Mutating a minibinder against a Hyphomicrobiales aldolase

A phenylalanine, flanked along its helix by charged residues, was the landmark of a largely helical site on an aldolase from Hyphomicrobiales. The binder was a 69-residue miniprotein. All structures and outcomes here were computational predictions, and none came from an assay.

Target sequence, possibly a single domain: MSGSIFTDRERAFEAAYVQQEAARFRVIARRNRMLAAWAADLLGRDDLEIYASEVIAADFTHAGHDDVLKKLMRDFAEGGVNIDEETVRTKMQALLQAASRQSEQI

Starting binder: FTDAEVERAVAENDWRGLLVLAPELALLRGRARRRARRRARRALREFADGEISAEEFKDEIVRIYREVR

Modelled complex:
Amino acid sequence: MSGSIFTDRERAFEAAYVQQEAARFRVIARRNRMLAAWAADLLGRDDLEIYASEVIAADFTHAGHDDVLKKLMRDFAEGGVNIDEETVRTKMQALLQAASRQSEQI
Amino acid sequence: FTDAEVERAVAENDWRGLLVLAPELALLRGRARRRARRRARRALREFADGEISAEEFKDEIVRIYREVR
Repeated sequence: MSGSIFTDRERAFEAAYVQQEAARFRVIARRNRMLAAWAADLLGRDDLEIYASEVIAADFTHAGHDDVLKKLMRDFAEGGVNIDEETVRTKMQALLQAASRQSEQI
Repeated sequence: FTDAEVERAVAENDWRGLLVLAPELALLRGRARRRARRRARRALREFADGEISAEEFKDEIVRIYREVR
């Protein structure tokens, strides 16, 4: 009955692969939730979980080149938040680094 | 996402394709989808915070999708 041994190893490899992909996705989701919290505070929104979902969805719609940045700049303009694009870019970079460090410690 | 695309991703264990489904479920419109939206947002938060495993997250997202399709 050697088939069960190979089946257990195959499942272990698949589970490890899924965990690695999930870890990358978790870092991105964490960054986008932190970014959404920062932006929602500036906008005066109290619907943080909804806004975080919007930011995450914007990141996943396409290849991600500036889609999140474009969303934030549009929301800030509509909400009367006076902030320049470079400040938002810098914040996005800082939060990505923070999200990556937290995932490594957890 | 079409129903066929989702069921194919489930059958093939396409983790990346299934992860994209979560934010779409979290933004569903309409009063009839309120529970599904809330469950999807909770699953995203718990996954991001490390409170549930990747497998638990996948299972919940697929379950929500099947309830609202």

That phenylalanine was target Phe25. The starting binder met it and the surrounding surface mainly with its second and third helices. Each design below was made from the running best and compared with it. Residues belong to the binder unless assigned to the target.

1. Glycine in place of Ala54 had no appreciable effect on predicted binding. Both residues, in the fourth helix, only grazed target Ala22 and Arg26, so the methyl group probably contributed little. Trp15 gained contact with target Phe25 while Phe57 lost it. The starting design remained the running best.

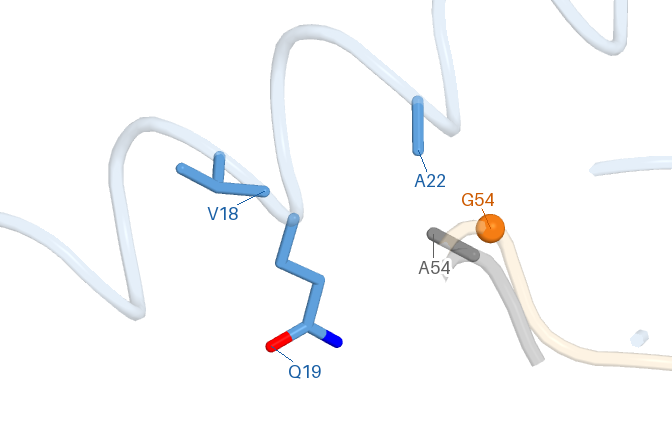
Glycine in place of Ala54 near target Val18, Gln19 and Ala22, with the old side chain gray, the new one orange and the target's residues blue. In every panel, a dashed line is a polar contact in that particular model; the text counts only contacts that most of the models share.

2. With valine in place of Pro23, affinity in silico improved over the running best. Both residues lay against target Ile56 and Ala57, but valine can donate a backbone hydrogen bond and may have suited the second helix better. Asn13 now reached target Val18, and Trp15 reached target Glu21 and Phe25, while Phe47 left target Ala22 and Phe57 left target Phe25. Val23 was carried forward.

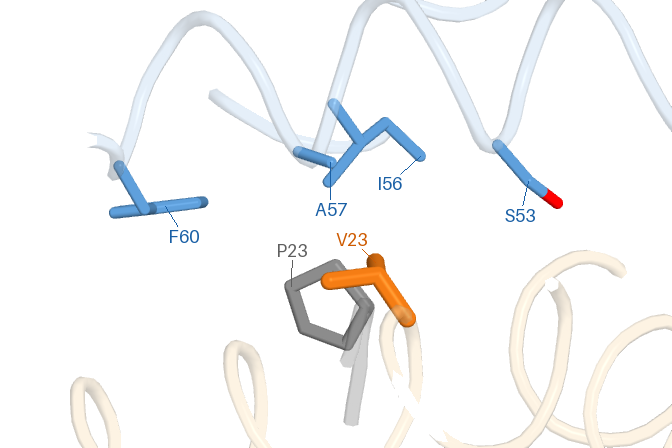
Valine in place of Pro23, with target Ile56, Ala57 and Phe60.

3. The design with phenylalanine in place of Trp15, histidine in place of Ala26 and valine in place of Leu27 was predicted to be a much weaker binder. No reliable complex emerged. In the second helix, Trp15 had covered target Val18, Glu21, Ala22 and Phe25, Leu27 had met target Ser53 and Glu54, and Ala26 had skimmed that serine. Lost packing or crowding by histidine could have been responsible.

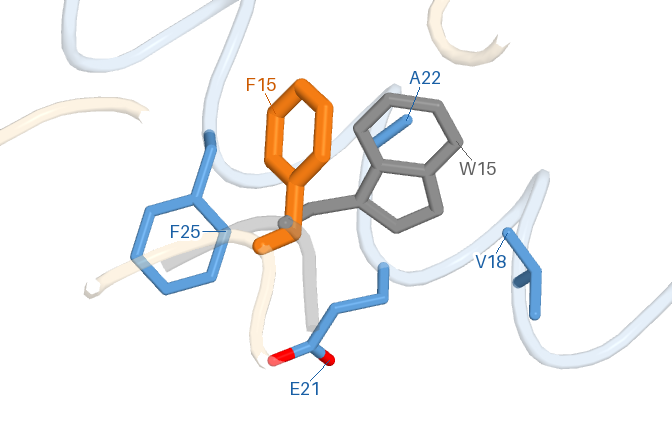
Phenylalanine in place of Trp15, with target Val18, Glu21, Ala22 and Phe25.

4. With glycine in place of Asn13, affinity was expected to decrease. The asparagine, in the loop before the second helix, had rested on target Val18, whereas glycine made no lasting contact. Removing the side chain probably cost that packing and may have loosened the loop.

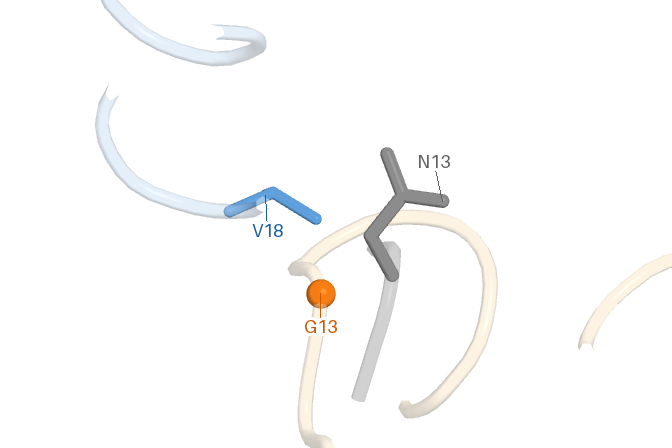
Glycine in place of Asn13, with target Val18.

5. Given phenylalanine in place of Leu19, isoleucine in place of Arg41 and glutamate in place of Arg45, the complex was predicted to form far less readily. The binder found no dependable position. Leu19 had contacted target Phe25 and Phe60, while in the third helix Arg41 had met target Glu49 and Ile50, and Arg45 target Arg33. The mutations' separate effects were unknown.

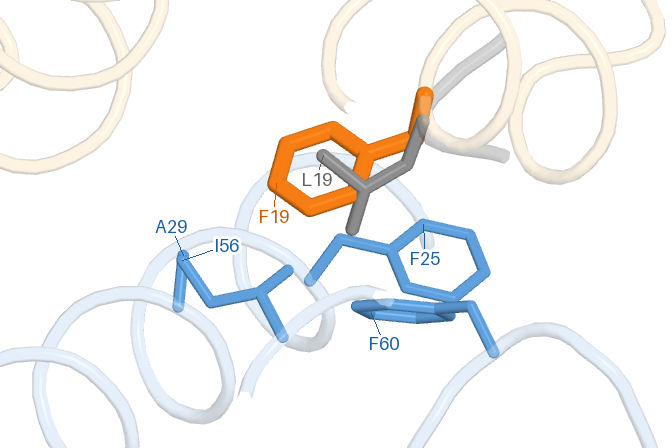
Phenylalanine in place of Leu19, with target Phe25, Ile56 and Phe60.

6. Introduced together, isoleucine in place of Leu19, phenylalanine in place of Leu27 and glutamate in place of Asp49 were an improvement for predicted binding. Ile19 stayed against target Phe25 and Phe60, and Phe27 against target Ser53 and Glu54. At the end of the third helix, aspartate had only brushed target Arg30 and Ile106, but the longer glutamate formed a salt bridge with target Arg33. Val20 also gained target Thr61, and Ala48 target Arg33. No mutation could be credited alone, and all three were carried forward.

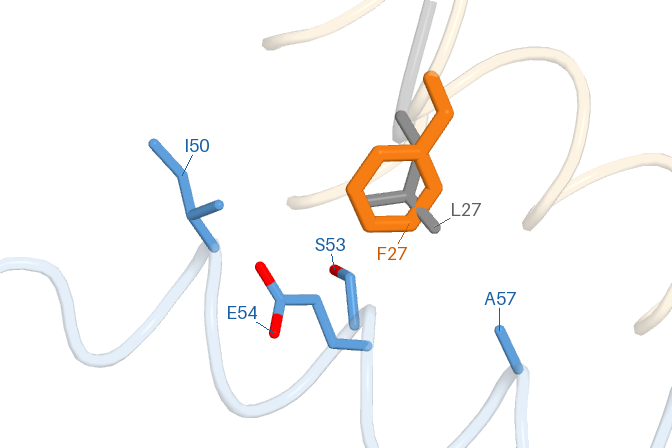
Phenylalanine in place of Leu27, with target Ser53, Glu54 and Ala57.

7. Aspartate in place of Arg45 greatly weakened predicted binding. Arginine had lain against target Arg33 despite their like charges, and aspartate formed a salt bridge there. However, it also sat near the negative target Glu49, and although binder Glu49 gained packing on target Arg33, the new contacts of Val20 and Ala48 disappeared. Repulsion and lost packing apparently outweighed the bridge.

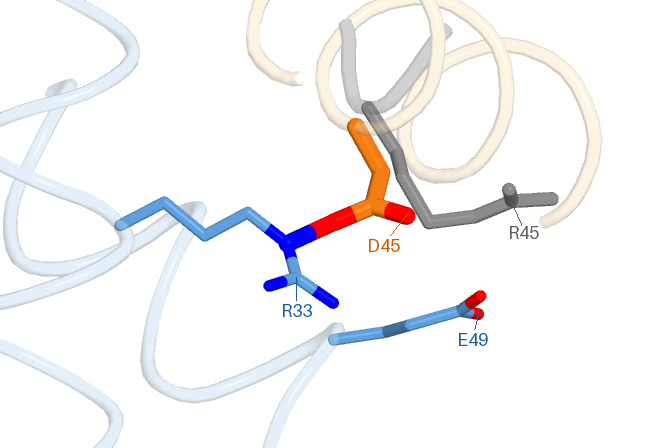
Aspartate in place of Arg45, with target Arg33 and Glu49.

8. With histidine in place of Phe27, proline in place of Gly30 and aspartate in place of Glu49, computed affinity declined sharply. His27 still met target Ser53 and Glu54, Asp49 still paired with target Arg33, and loop position 30 remained out of steady contact. Asn13 lost target Val18, and Val20 lost target Thr61. These modest changes did not readily explain so large a decline.

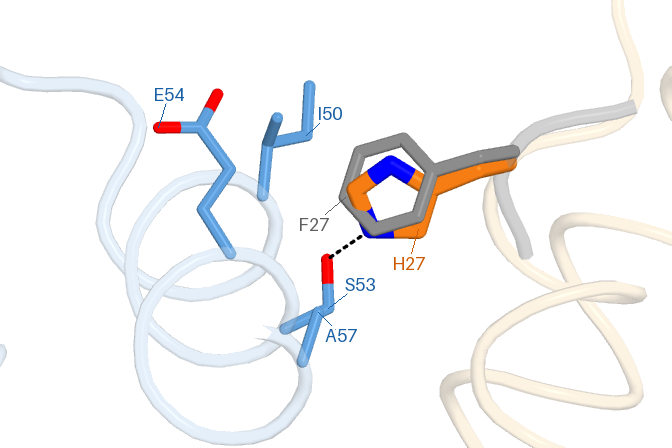
Histidine in place of Phe27, with target Ser53, Glu54 and Ala57.

9. The variant with leucine in place of Val20, tyrosine in place of Phe47 and leucine in place of Ala54 was a far weaker binder in the model. It had no credible bound arrangement. Val20 had touched target Phe60 and Thr61, and Phe47, in the third helix, had lain against target Arg26 and made a backbone hydrogen bond to it. Ala54 had sat just within reach of that arginine. Every replacement was larger, which suggested crowding.

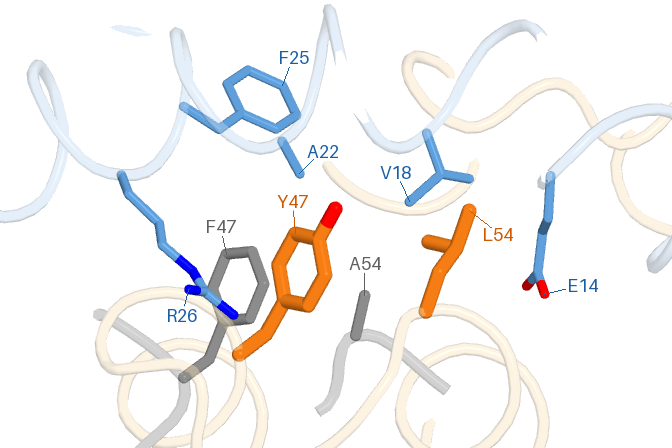
Tyrosine in place of Phe47 and leucine in place of Ala54, with target Ala22, Phe25 and Arg26.

10. With alanine in place of Val10, affinity was expected to increase. Neither residue, in the first helix, touched the target consistently, so contacts offered no explanation. Alanine's greater preference for helices may have steadied the binder itself. Ala10 was carried forward.

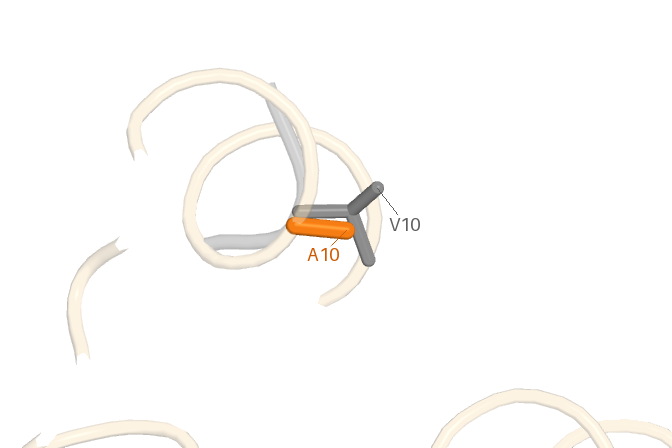
Alanine in place of Val10, with no target residue close enough to draw.

11. With glycine in place of Asn13, arginine in place of Glu24 and serine in place of Val68, the modelled complex formed much less readily. Gly13 gave up target Val18 and only grazed target Glu21. Positions 24 and 68, in the second and fourth helices, had no steady target contact before or after. Glycine had been unfavorable alone, and the other mutations may have added indirect costs.

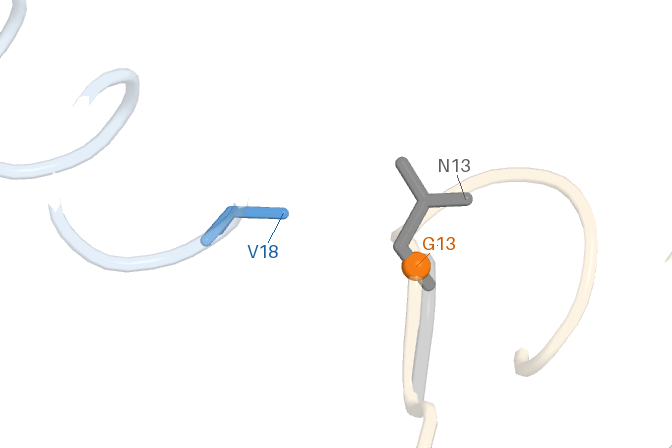
Glycine in place of Asn13, with target Val18.

12. Leucine in place of Phe27, phenylalanine in place of Leu44 and proline in place of Glu49 were together a severe setback for predicted binding. No trustworthy complex resulted. Phe27 had covered target Ser53 and Glu54, and Leu44, in the third helix, had skimmed that serine. Glu49 had by now formed salt bridges with both target Arg30 and Arg33, which proline could not supply, although this design did not isolate that loss.

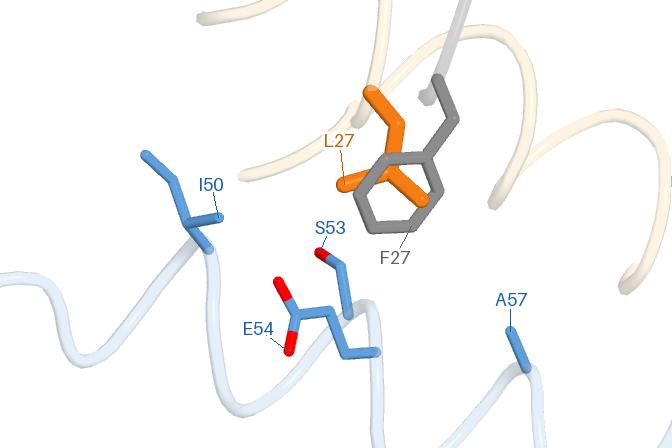
Leucine in place of Phe27, with target Ser53, Glu54 and Ala57.

13. Phenylalanine in place of Trp15, lysine in place of Arg41 and tyrosine in place of Leu44 greatly weakened computed binding. The binder's placement became uncertain. Trp15 had spanned target Val18 through Phe25, Arg41 had rested on target Ile50 and Ser53, and Leu44 had been marginal. This second loss with Phe15 suggested a need for the larger ring, but other mutations accompanied it both times.

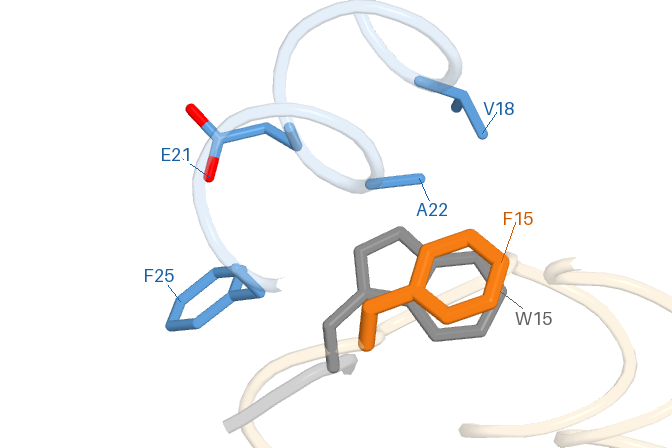
Phenylalanine in place of Trp15, with target Val18, Glu21, Ala22 and Phe25.

14. With arginine in place of Ala32, affinity in silico was on par with the running best. Neither side chain held a target contact from this loop, which presumably left room for the added bulk and charge. The mutation was not kept.

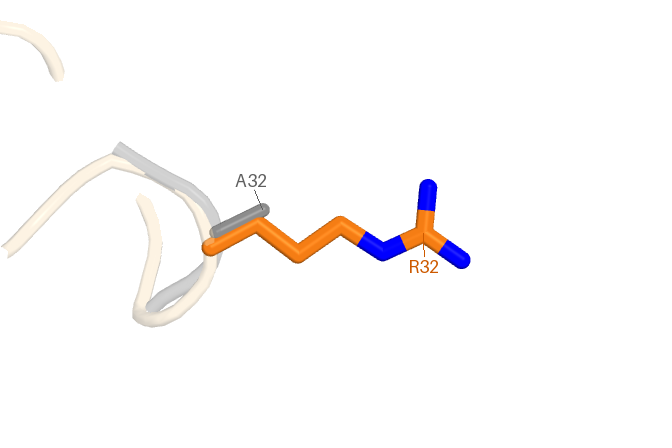
Arginine in place of Ala32, with no target residue near enough to show.

15. The variant with tryptophan in place of Glu49 was predicted to be a weaker binder. The salt bridges to target Arg30 and Arg33 gave way to packing against those arginines and target Met34, while Arg45 gained a salt bridge to target Glu49. The broad ring seemed to compensate only partly for the missing charge.

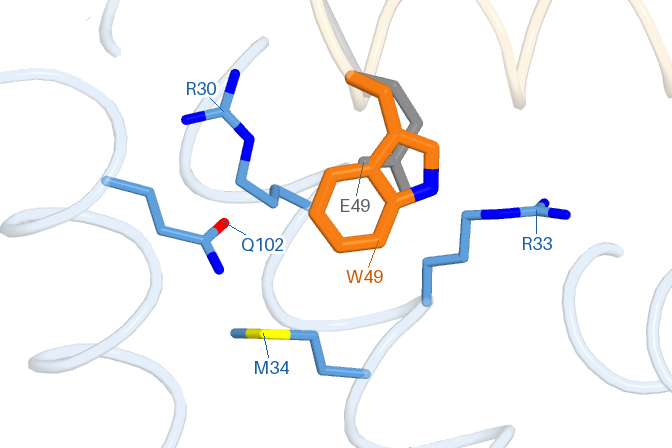
Tryptophan in place of Glu49, with target Arg30, Arg33 and Met34.

16. With phenylalanine in place of Ala54, affinity was expected to fall steeply. Alanine had sat at the fringe of target Ala22 and Arg26, and the variant yielded no convincing complex. Since glycine had been tolerated and leucine had appeared in a much poorer design, space here was probably limited.

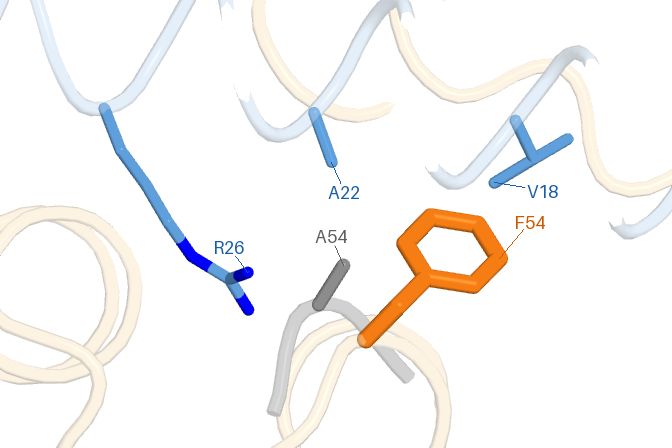
Phenylalanine in place of Ala54, with target Val18, Ala22 and Arg26.

17. With alanine in place of Val23, the complex was predicted to form less readily. Alanine kept target Ala57 but no longer reached target Ile56. Valine's advantage may therefore have combined the nonpolar reach that alanine lacked with the ordinary backbone that proline lacked.

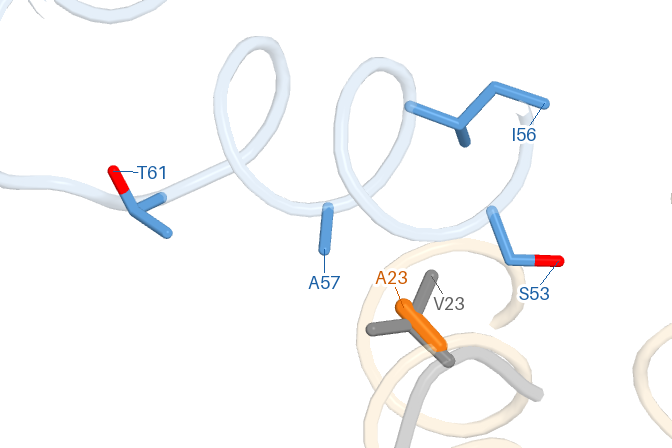
Alanine in place of Val23, with target Ile56, Ala57 and Thr61.

18. Introduced alone, proline in place of Glu49 was a major setback for predicted binding. No reliable complex remained. Proline removed the charge that had paired with target Arg30 and Arg33, and it may also have distorted the helix. This mutation could by itself have accounted for the outcome of design 12.

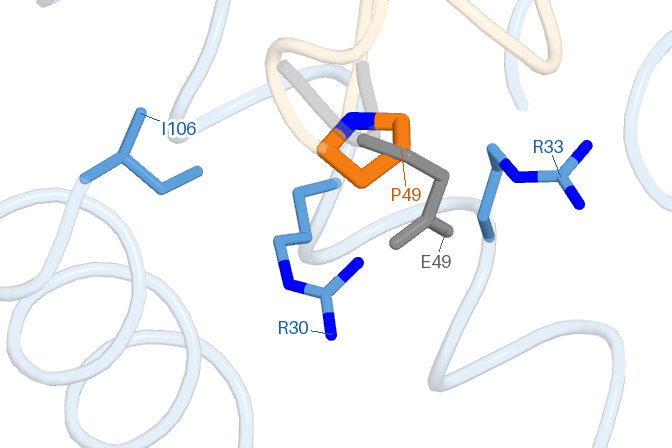
Proline in place of Glu49, laid onto the earlier design's pose, with target Arg30, Arg33 and Ile106.

19. Glutamine in place of Glu49 greatly weakened predicted binding. Similar in size but uncharged, it only brushed target Arg30 and Arg33, and a new salt bridge from Arg45 to target Glu49 did not make up the difference. Charge thus appeared important, and glutamine lacked the extensive packing that may have softened the loss with tryptophan.

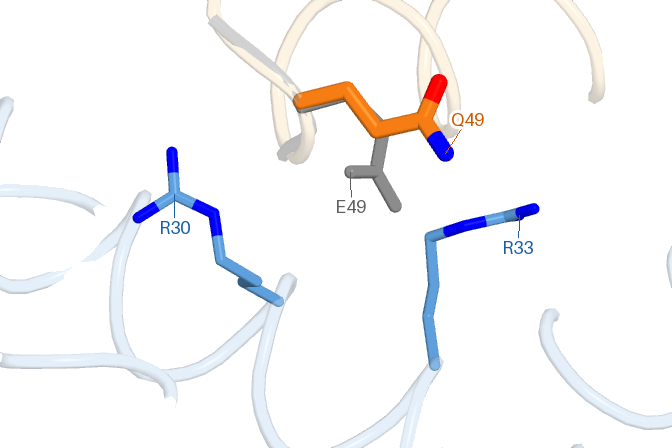
Glutamine in place of Glu49, with target Arg30 and Arg33.

Design 10 was the overall best, with a confidently modelled interface and far better predicted binding than the start. It carried Ala10, Ile19, Val23, Phe27 and Glu49.

Final binder: FTDAEVERAAAENDWRGLIVLAVELAFLRGRARRRARRRARRALREFAEGEISAEEFKDEIVRIYREVR

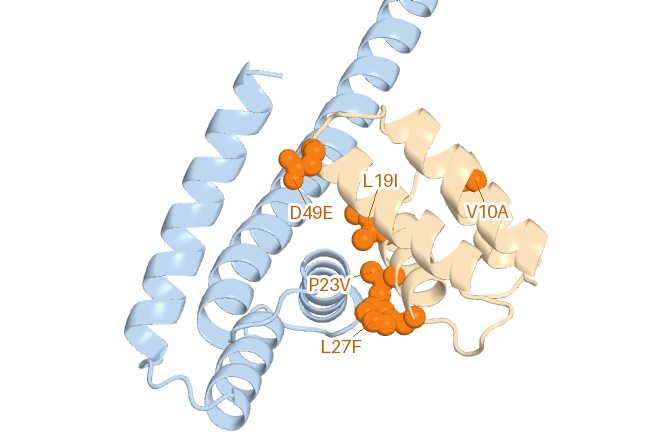
The final complex, with the target pale blue, the binder pale orange and the side chains that differ from the start as orange spheres.

The predictions favored a broad, mostly nonpolar face on the binder's second helix. Trp15, Arg16, Ile19 and Val20 together covered the patch containing target Phe25 and Phe60, with Arg16 also hydrogen bonding to the latter's backbone. Asn13 rested on target Val18, Val23 reached target Ile56 and Ala57, and Phe27 lay over target Ser53 and Glu54. Among these, only positions 13 and 23 were tested singly.

In the third helix, the predictions favored glutamate at position 49, facing target Arg30 and Arg33, and arginine over aspartate at position 45, near the target's own Glu49. Arg41, Phe47 and Ala48 added packing, and Phe47 and Ile52 made backbone hydrogen bonds with target Arg26. Alanine was preferred to valine at position 10, away from the interface. The changes to avoid were bulk at position 54, trimming the side chains at 13 or 23, an acid at 45 and loss of the negative charge at 49.